Nanobody edits at a helical site on a DUF86 protein

A glycine, with no side chain to fill the space, leaves a shallow hollow on a helix of the target, a DUF86 domain-containing protein from Micrococcales. Hydrophobic residues surround it, with charged ones around the rim. All structures and outcomes here come from a computational model and remain unconfirmed by experiment.

Target: MRLESAKLLWDASEAAKAVRTFTEDVTRDQFFADLLLRSAVERQLEVLGEALVRLRRDDLETAGRIPDLRKIIGMRNVIAHEYGDIDYETVWVVVTKYIGPLIADLDRLLAEADSPTDPIKLGSP

Starting nanobody: QVQLVESGGGSVQAGGSLRLSCAASGTTLEDYIVGWFRQAPGKEREGVAALRPLFETPYYADSVKGRFTVSLDNAKNTVYLQMNSLKPEDTALYYCAATENGGKGHLDEKYYDYWGQGTQVTVSA

Folding the sequences together gives this model.
């Protein structure tokens, strides 16, 4: 894995973990009632999406190892339309359904970047 | 050029069921928001149900919750509206619509760019 790709994965992981932290023990009703919380989550989803768009552009092979990549990048379109009403139902689905699995996927990829490259695995074919 | 073709309209007695279909060409519906709208005689057109397929997020008007279900068949590029427990007040011309708009607009017709011709649903007492 390239160093630049690992940095983008790290940026994505930090943003996703921030979303999880902000929404820990938050109910749906609390989320919809709290403009400050929704704004904070939106900001981190934008940071997350930007990192993954750059990863897809610059390292398609690594990006292809993220199962929900297309969904997370698509979330940018949901939140980037700030001149219209934001679809907070979809934001809530991403927070509750897709953020956890994404963090697990990103942590797996980052663990590979931090692990010593196994010379047998890379040099033996 | 997105084209939408509705089918499945007809006449049923109250308590019956119908399934409407919206087949698309010129695009992949998974990348869109797809909405179902209806217009009864003498009334304004109203949003009935919508689907954001990428996130598997359905939306329903209160008047149809629990009775109507929206779904996508990606292989056929077709969205379905399953209408159960039909009532005479469900009698209307039903339209399929689609948009790339990422914001909140899923039951508001002003956000939809592409429209089908409509299919008539008539529910007898």
């Amino acid at each position: 894995m390239r160093l630049e790709s690992a940095k983008l994965l790290w940026d994505a992981s930090e943003a996703a973990k921030a979303v999880r932290t902000f929404t820990e023990d938050v109910t749906r009703d609390q989320f919809f009632a709290d403009l400050l919380l929704r704004s904070a989550v939106e900001r981190q989803l934008e940071v997350l999406g930007e990192a993954l768009v750059r990863l897809r552009r610059d390292d398609l092979e690594t990006a292809g190892r993220i199962p929900d990549l297309r969904k997370i990048i698509g979330m940018r379109n949901v939140i980037a339309h700030e001149y219209g009403d934001i679809d907070y139902e979809t934001v809530w689905v991403v927070v509750t359904k897709y953020i956890g699995p994404l963090i697990a996927d990103l942590d797996r990829l980052l663990a590979e970047a931090d692990s010593p490259t196994d010379p047998i695995k890379l040099g033996s074919p | 050029q997105v084209q939408l073709v509705e089918s499945g309209g007809g006449s049923v007695q109250a308590g019956g069921s119908l399934r409407l279909s919206c087949a698309a060409s010129g695009t992949t519906l998974e990348d869109y928001i797809v909405g179902w709208f209806r217009q009864a005689p003498g009334k304004e057109r109203e949003g009935v149900a919508a689907l954001r397929p990428l996130f598997e997020t359905p939306y329903y008007a209160d008047s149809v919750k629990g009775r109507f279900t929206v779904s996508l068949d990606n292989a056929k590029n077709t969205v379905y509206l399953q209408m159960n427990s039909l009532k005479p007040e469900d009698t209307a011309l039903y339209y399929c619509a689609a948009t790339e708009n990422g914001g909140k607009g899923h039951l508001d017709e002003k956000y939809y760019d592409y429209w089908g011709q409509g299919t008539q649903v008539t529910v007898s007492a």

Numbering is sequential along each chain, not by an antibody scheme. Residues named from 70 to 98 are the target's; all others are the nanobody's.

The glycine is G74. The nanobody's F55, in CDR2, lies against it and K71, M75, V78, T90 and V94. Nearby, R52 pairs with D87, E56 pairs with K97, and Y59 hydrogen-bonds to D87 and T90. E30 and D31 in CDR1 form salt bridges with R70, while K104 in CDR3 rests on D85 in a target loop. Each round edits the incumbent, the best design so far.

Round 1. F55→Y/D108→N improves predicted binding and becomes the incumbent. The tyrosine loses G74 but keeps the other packing and adds hydrogen bonds to the backbone of K71 and M75. Y111 also gains a bond to D85. Position 108 has no stable contact either way, so the new hydroxyl is the likelier cause, though it is not isolated.

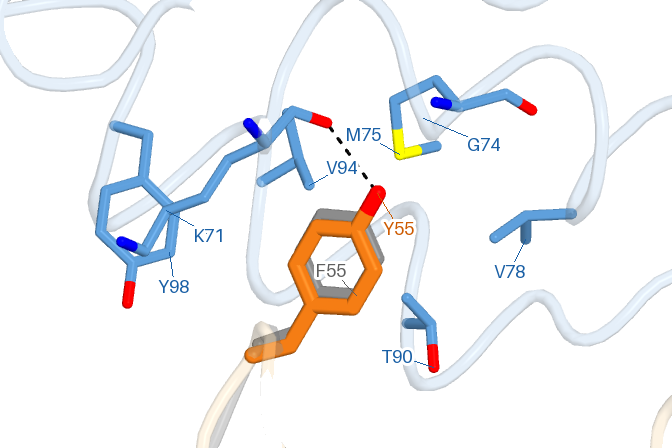
F55→Y beside target residues K71, G74, M75, V78, T90, V94 and Y98, with the old side chain gray, the new one orange and the target blue. Only one of the repeated predictions is pictured each time, with dashes for its possible hydrogen bonds; the discussion ignores those that don't recur across predictions.

Round 2. E30→G/D31→T/L54→P/Y59→W is strongly disfavored by the calculation, which finds no reliable pose. The edits remove the carboxylates paired with R70, the leucine lying against R70 and K71, and the hydroxyl bonded to T90. Any of these losses could be responsible.

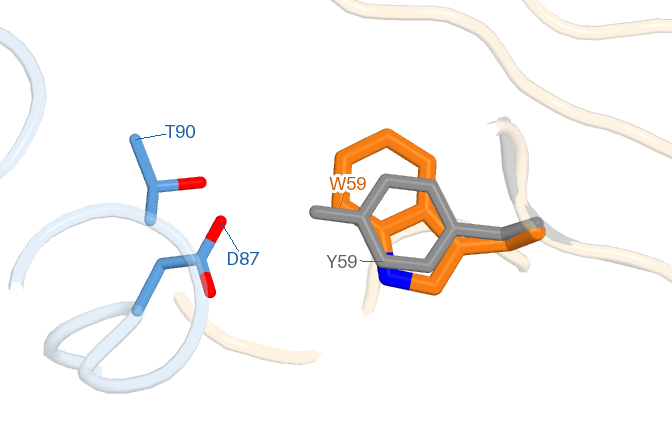
Y59→W laid onto the earlier design's pose, with target D87 and T90.

Round 3. With Y55→V/E56→D/Y59→F/N101→L, predicted binding is much weaker and the placement uncertain. Valine is probably too short to span K71, M75 and V94 as the ring did. The acid paired with K97 also shortens, and Y59 loses its hydroxyl; N101 had only grazed N77 and H81.

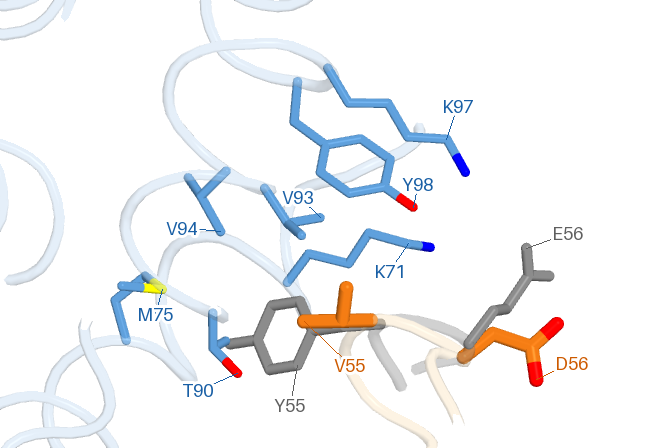
Y55→V and E56→D laid onto the earlier design's pose, near target K71, M75, V94 and K97.

Round 4. L54→Q/N101→E/K104→R/Y111→H greatly reduces predicted binding, leaving no dependable pose. K104 had lain along the target's G84–D87 loop, bonded to its backbone, and Y111 had bonded to D85. Arginine keeps the charge but may fit differently, while glutamine makes the contact with R70 and K71 more polar.

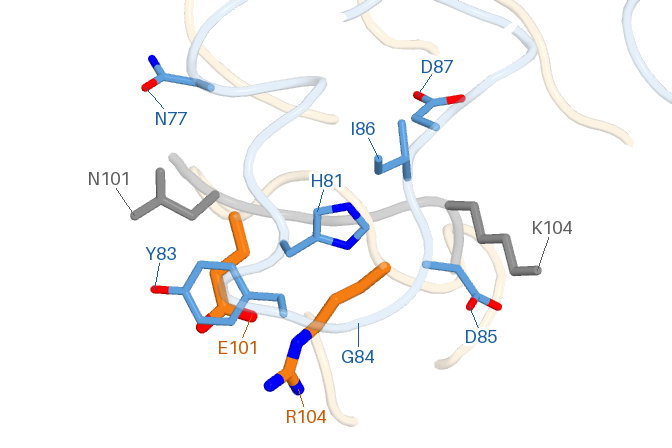
K104→R and N101→E, with target N77, H81 and the Y83–D87 stretch.

Round 5. Predicted binding is weaker with T28→I/K104→L/H106→F/K110→G. L104 still lies along the loop but lacks the lysine's bonds to G84 and D85, and F106 touches D87 where histidine had hydrogen-bonded. Y111 trades D85 for the Y83 backbone. Despite small gains at R52 and T57, this acidic loop seems poorly served by hydrophobic replacements. Positions 28 and 110 stay off the interface.

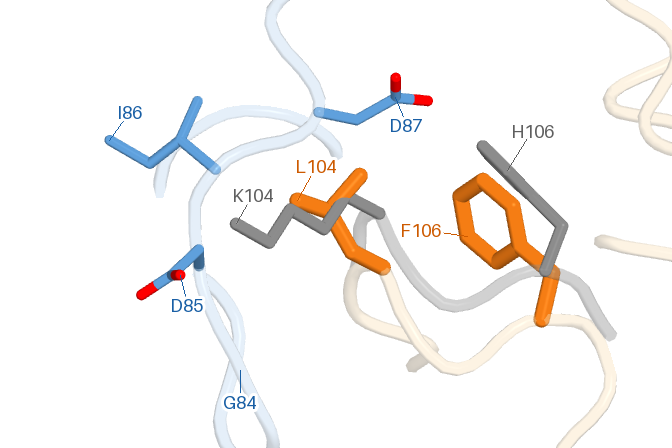
K104→L and H106→F against target G84, D85, I86 and D87.

Round 6. Y55→W/T57→V/T99→N/G102→Y is favored by the calculation and carried forward. The larger indole gives up the M75 hydrogen bond, keeps the one to K71, recovers G74 and reaches Y98. Y102 covers N77 and V78, where glycine had only brushed H81. V57 stays against V93, Y59 settles onto D87 and E89, and N99 makes no stable contact. More buried surface plausibly explains the gain, but no single edit can be credited.

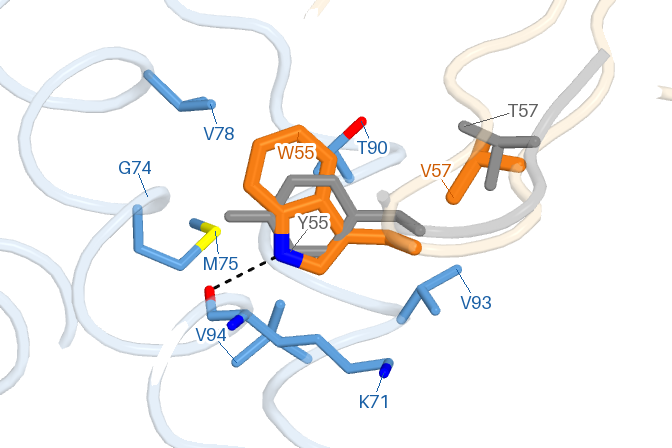
Y55→W and T57→V among target K71, G74, M75, V78, T90, V93 and V94.

Round 7. G103→S/G105→Q gives stronger predicted binding and takes over as incumbent. S103 rests against D85, Q105 just reaches it, and K104 recovers its bond to the G84 backbone. Replacing glycines may steady CDR3 against the target loop. The gain comes despite losing the E56–K97 salt bridge, which therefore looks dispensable.

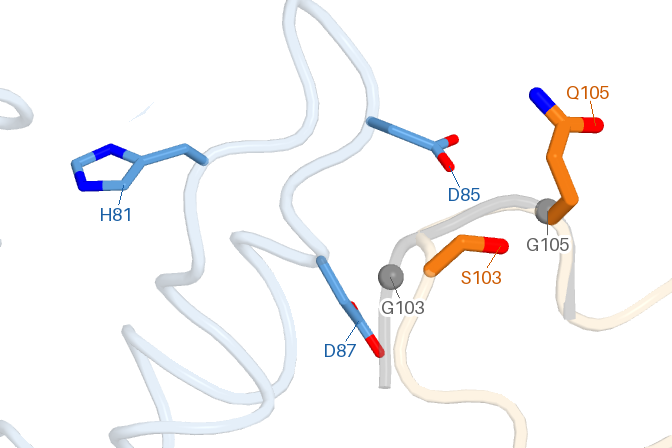
G103→S and G105→Q near target H81, D85 and D87.

Round 8. P53→G/N101→G/L107→F improves predicted binding, and these edits are kept. None of these positions holds a stable target contact before or after. Elsewhere, S103 now hydrogen-bonds to D85 and K104 reaches I86, while R52 loses its bond to T90. The effect is presumably indirect, through loop shape.

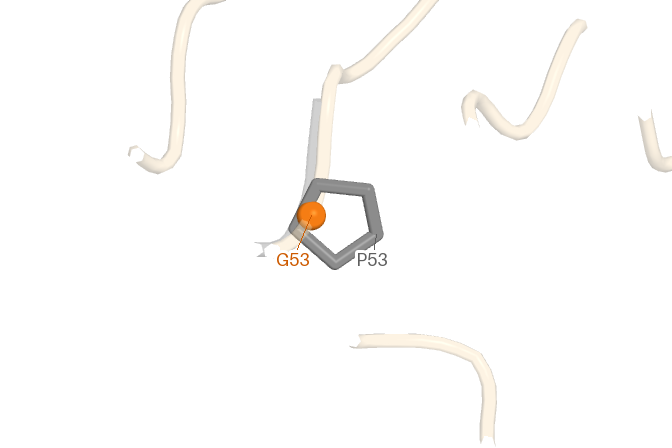
P53→G, with no target residue close enough to be drawn.

Round 9. V57→T/E100→Q/Y102→G/Q105→R makes predicted binding far weaker. T57 gains a bond to T90 but leaves V93, and G102 only skims the N77–V78 surface that tyrosine covered. R105 forms a salt bridge with D85 as S103 loses its bond there; position 100 remains out of contact. The new polar contacts apparently cannot repay the lost packing.

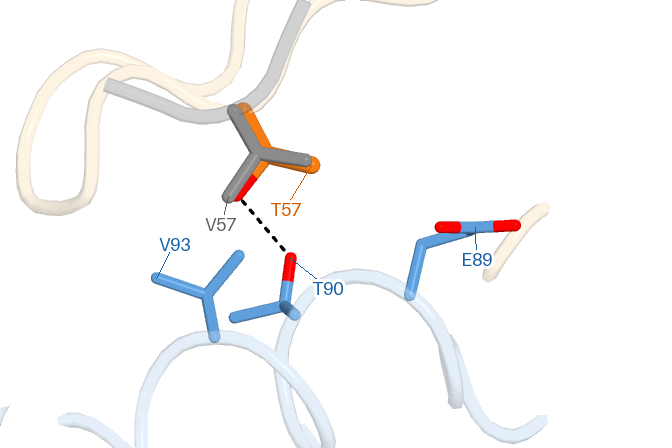
V57→T beside target E89, T90 and V93.

Round 10. The calculation strongly disfavors R52→I/L54→I/Y59→R/Y102→R and cannot place the binder convincingly. Isoleucine cannot replace the R52–D87 salt bridge, and the rings covering E89 and V78 are both gone. With L54 also changed, the cause cannot be narrowed down.

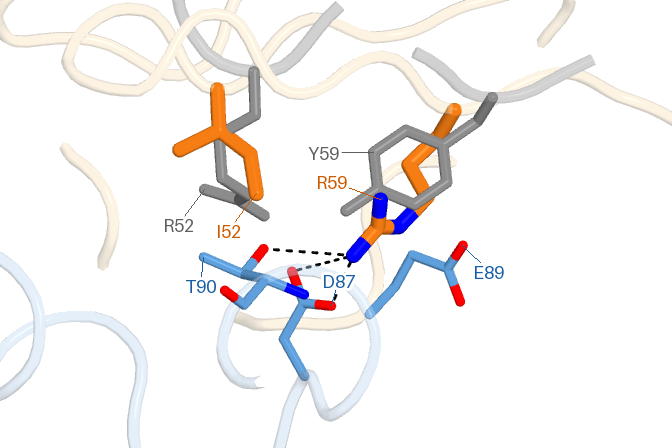
Y59→R and R52→I, with target D87, E89 and T90.

Round 11. For Y59→F/Y102→R, predicted binding is sharply reduced. Without a hydroxyl, F59 keeps only E89 and loses the bonds to D87 and T90. R102 leaves N77 and V78 for Y83, and the S103–D85 and K104–G84 bonds disappear. Either edit could be the costly one.

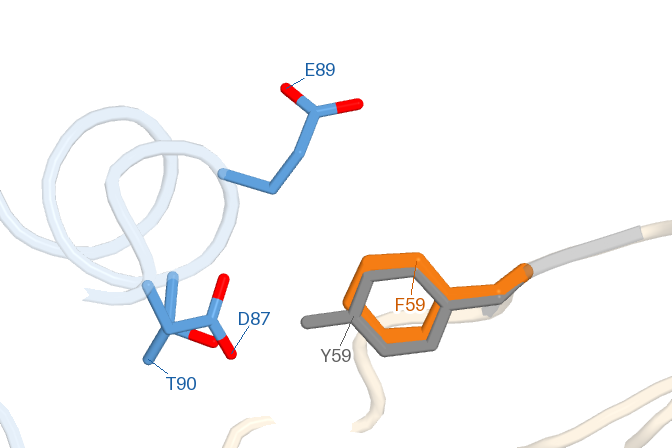
Y59→F beside target D87, E89 and T90.

Round 12. W55→V/Y59→K leaves predicted binding much weaker, with no trustworthy pose. Valine probably leaves much of the hollow around G74 empty. Lysine might seem to suit D87 and E89, but it lacks the ring and hydroxyl that tyrosine used there.

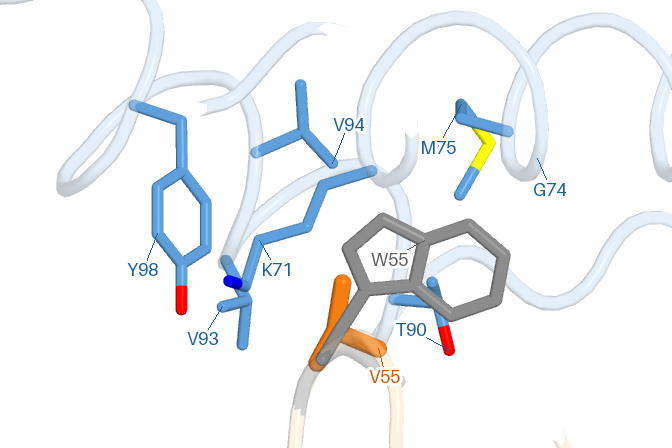
W55→V among target K71, G74, M75, T90, V93, V94 and Y98.

Round 13. V57→A/S103→T is heavily disfavored by the calculation, and the pose becomes unreliable. Alanine has less to offer E89, T90 and V93, and threonine's extra methyl may crowd the spot where serine bonded to D85. The contacts do not fully explain so large an effect from such small changes.

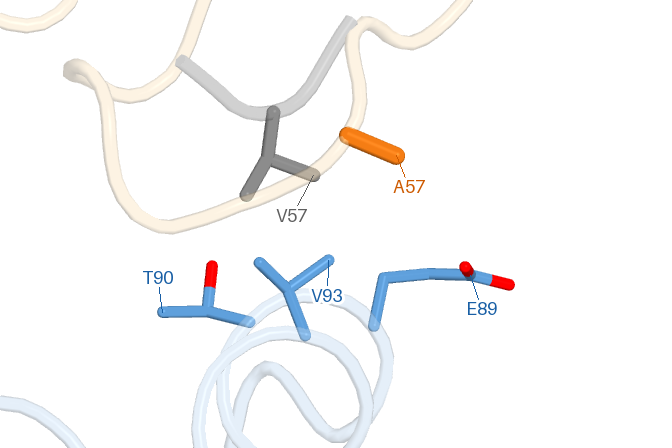
V57→A laid onto the earlier design's pose, with target E89, T90 and V93.

Round 14. Predicted binding is far weaker with R52→F/Y102→F/K104→R/Q105→R. F52 touches D87 and T90 but cannot form a salt bridge, and R104 lacks the lysine's backbone bonds. As in round 9, R105 pairs with D85 while S103 lets go. F102 keeps N77 and V78, so the loss more likely arises along the acidic loop.

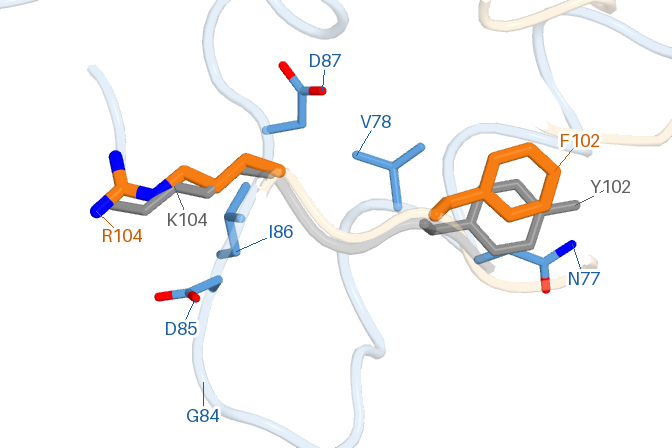
K104→R and Y102→F, with target N77, V78 and the G84–D87 loop.

Round 15. D31→N/R52→M/Q105→N greatly reduces predicted binding. N31 holds R70 by only a neutral hydrogen bond, and M52 loses D87 and hardly reaches T90. N105 falls out of contact, Y102 trades N77 for D87, and S103 loses its bond to D85. The missing salt bridges are the likely cost.

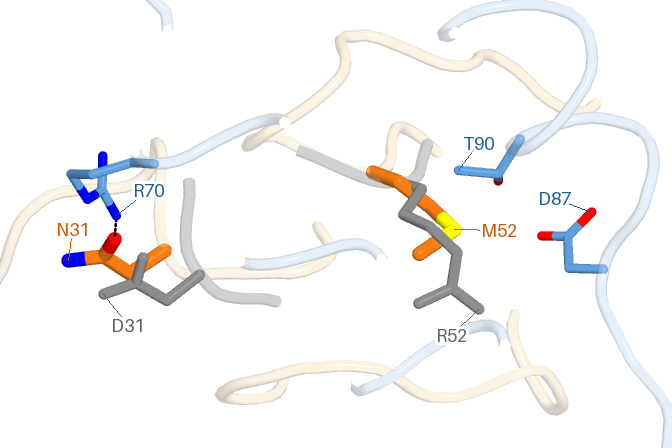
R52→M and D31→N, with target R70, D87 and T90.

Round 16. With R52→K/W55→I/Y102→K/S103→I, predicted binding is much weaker and the pose shifts. K52 keeps the D87 salt bridge, so that charge alone does not secure the fit. I55 loses G74, V78 and T90, K102 moves toward H81 and E82, and I103 leaves D85. New backbone bonds form, but the Y59–T90 and K104–G84 bonds break, suggesting a poorer seat overall.

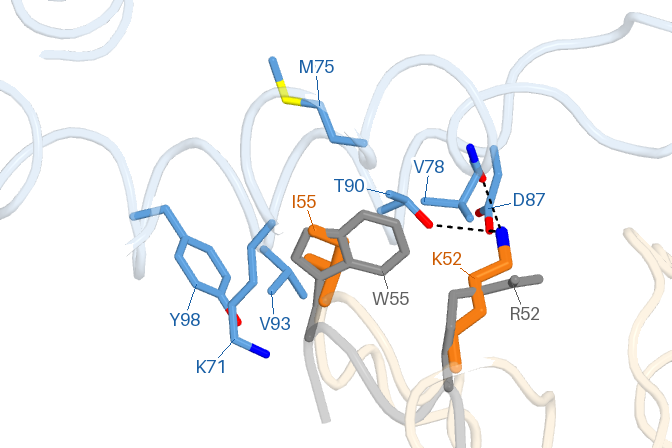
W55→I and R52→K among target K71, M75, V78, D87, T90, V93 and Y98.

Round 17. R52→L/W55→Y/Y102→Q/S103→I is strongly disfavored by the calculation. Y55 makes the contacts it made in round 1, without tryptophan's reach to G74 and Y98. L52 loses D87, Q102 loses V78, I103 leaves D85, and K104 loses its backbone bonds. Since tyrosine served at 55 before, these other losses probably weigh more.

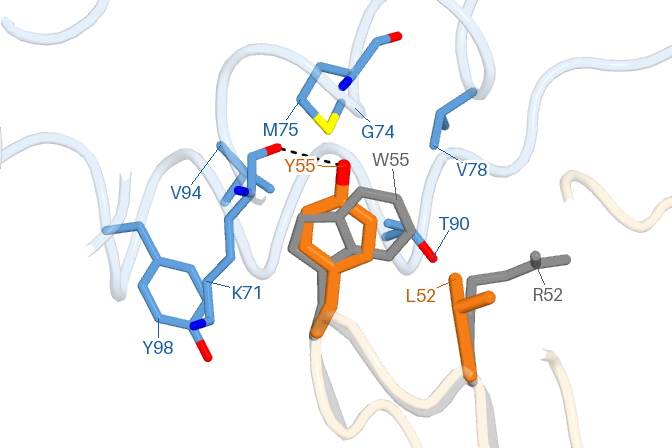
W55→Y and R52→L among target K71, G74, M75, V78, T90, V94 and Y98.

Round 18. L54→Y/Y59→F makes predicted binding far weaker, and no credible pose emerges. Tyrosine may not fit where leucine lay against R70 and K71, and F59 again lacks the hydroxyl for D87 and T90. Their effects cannot be separated.

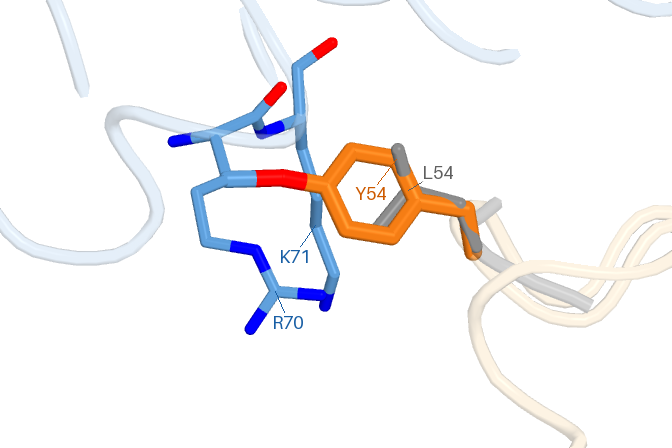
L54→Y beside target R70 and K71.

The best design is the incumbent from round 8, carrying P53→G/F55→W/T57→V/T99→N/N101→G/G102→Y/G103→S/G105→Q/L107→F/D108→N. Its predicted binding is far stronger than the starting design's, and its interface is modelled with confidence.

Final nanobody: QVQLVESGGGSVQAGGSLRLSCAASGTTLEDYIVGWFRQAPGKEREGVAALRGLWEVPYYADSVKGRFTVSLDNAKNTVYLQMNSLKPEDTALYYCAANEGYSKQHFNEKYYDYWGQGTQVTVSA

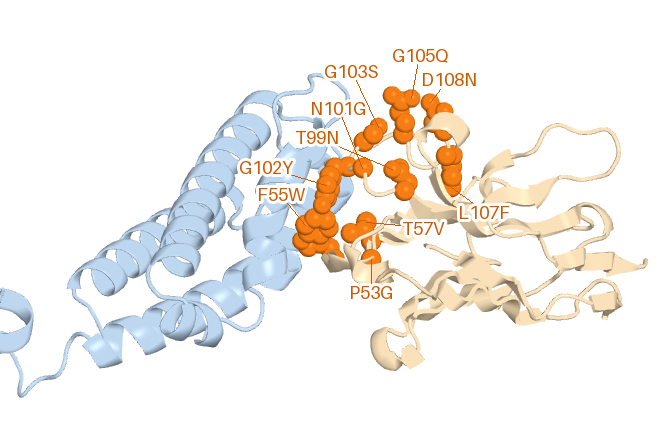
The whole final complex, target pale blue and binder pale orange, with side chains that differ from the start as orange spheres.

For this target, the predictions favor a large aromatic at binder position 55, filling the hollow around G74 and bonding to the K71 backbone, with tryptophan reaching furthest. Around it they favor valine at 57 against V93, an aromatic ring at 102 over N77 and V78, and leucine at 54 against R70 and K71. At the charged rim they favor acids at 30 and 31 for R70, arginine at 52 for D87, and tyrosine at 59, whose hydroxyl serves D87 and T90. The target's G84–D87 loop is best met by serine at 103 and lysine at 104.

The predictions disfavor aliphatic side chains at 55, loss of the charge at 52 or the hydroxyl at 59, loss of the ring at 102, and branched residues at 103. Extra arginines aimed at the acidic loop bring no predicted benefit in the combinations tried. Every round changes several residues, so these preferences are inferences from combined edits.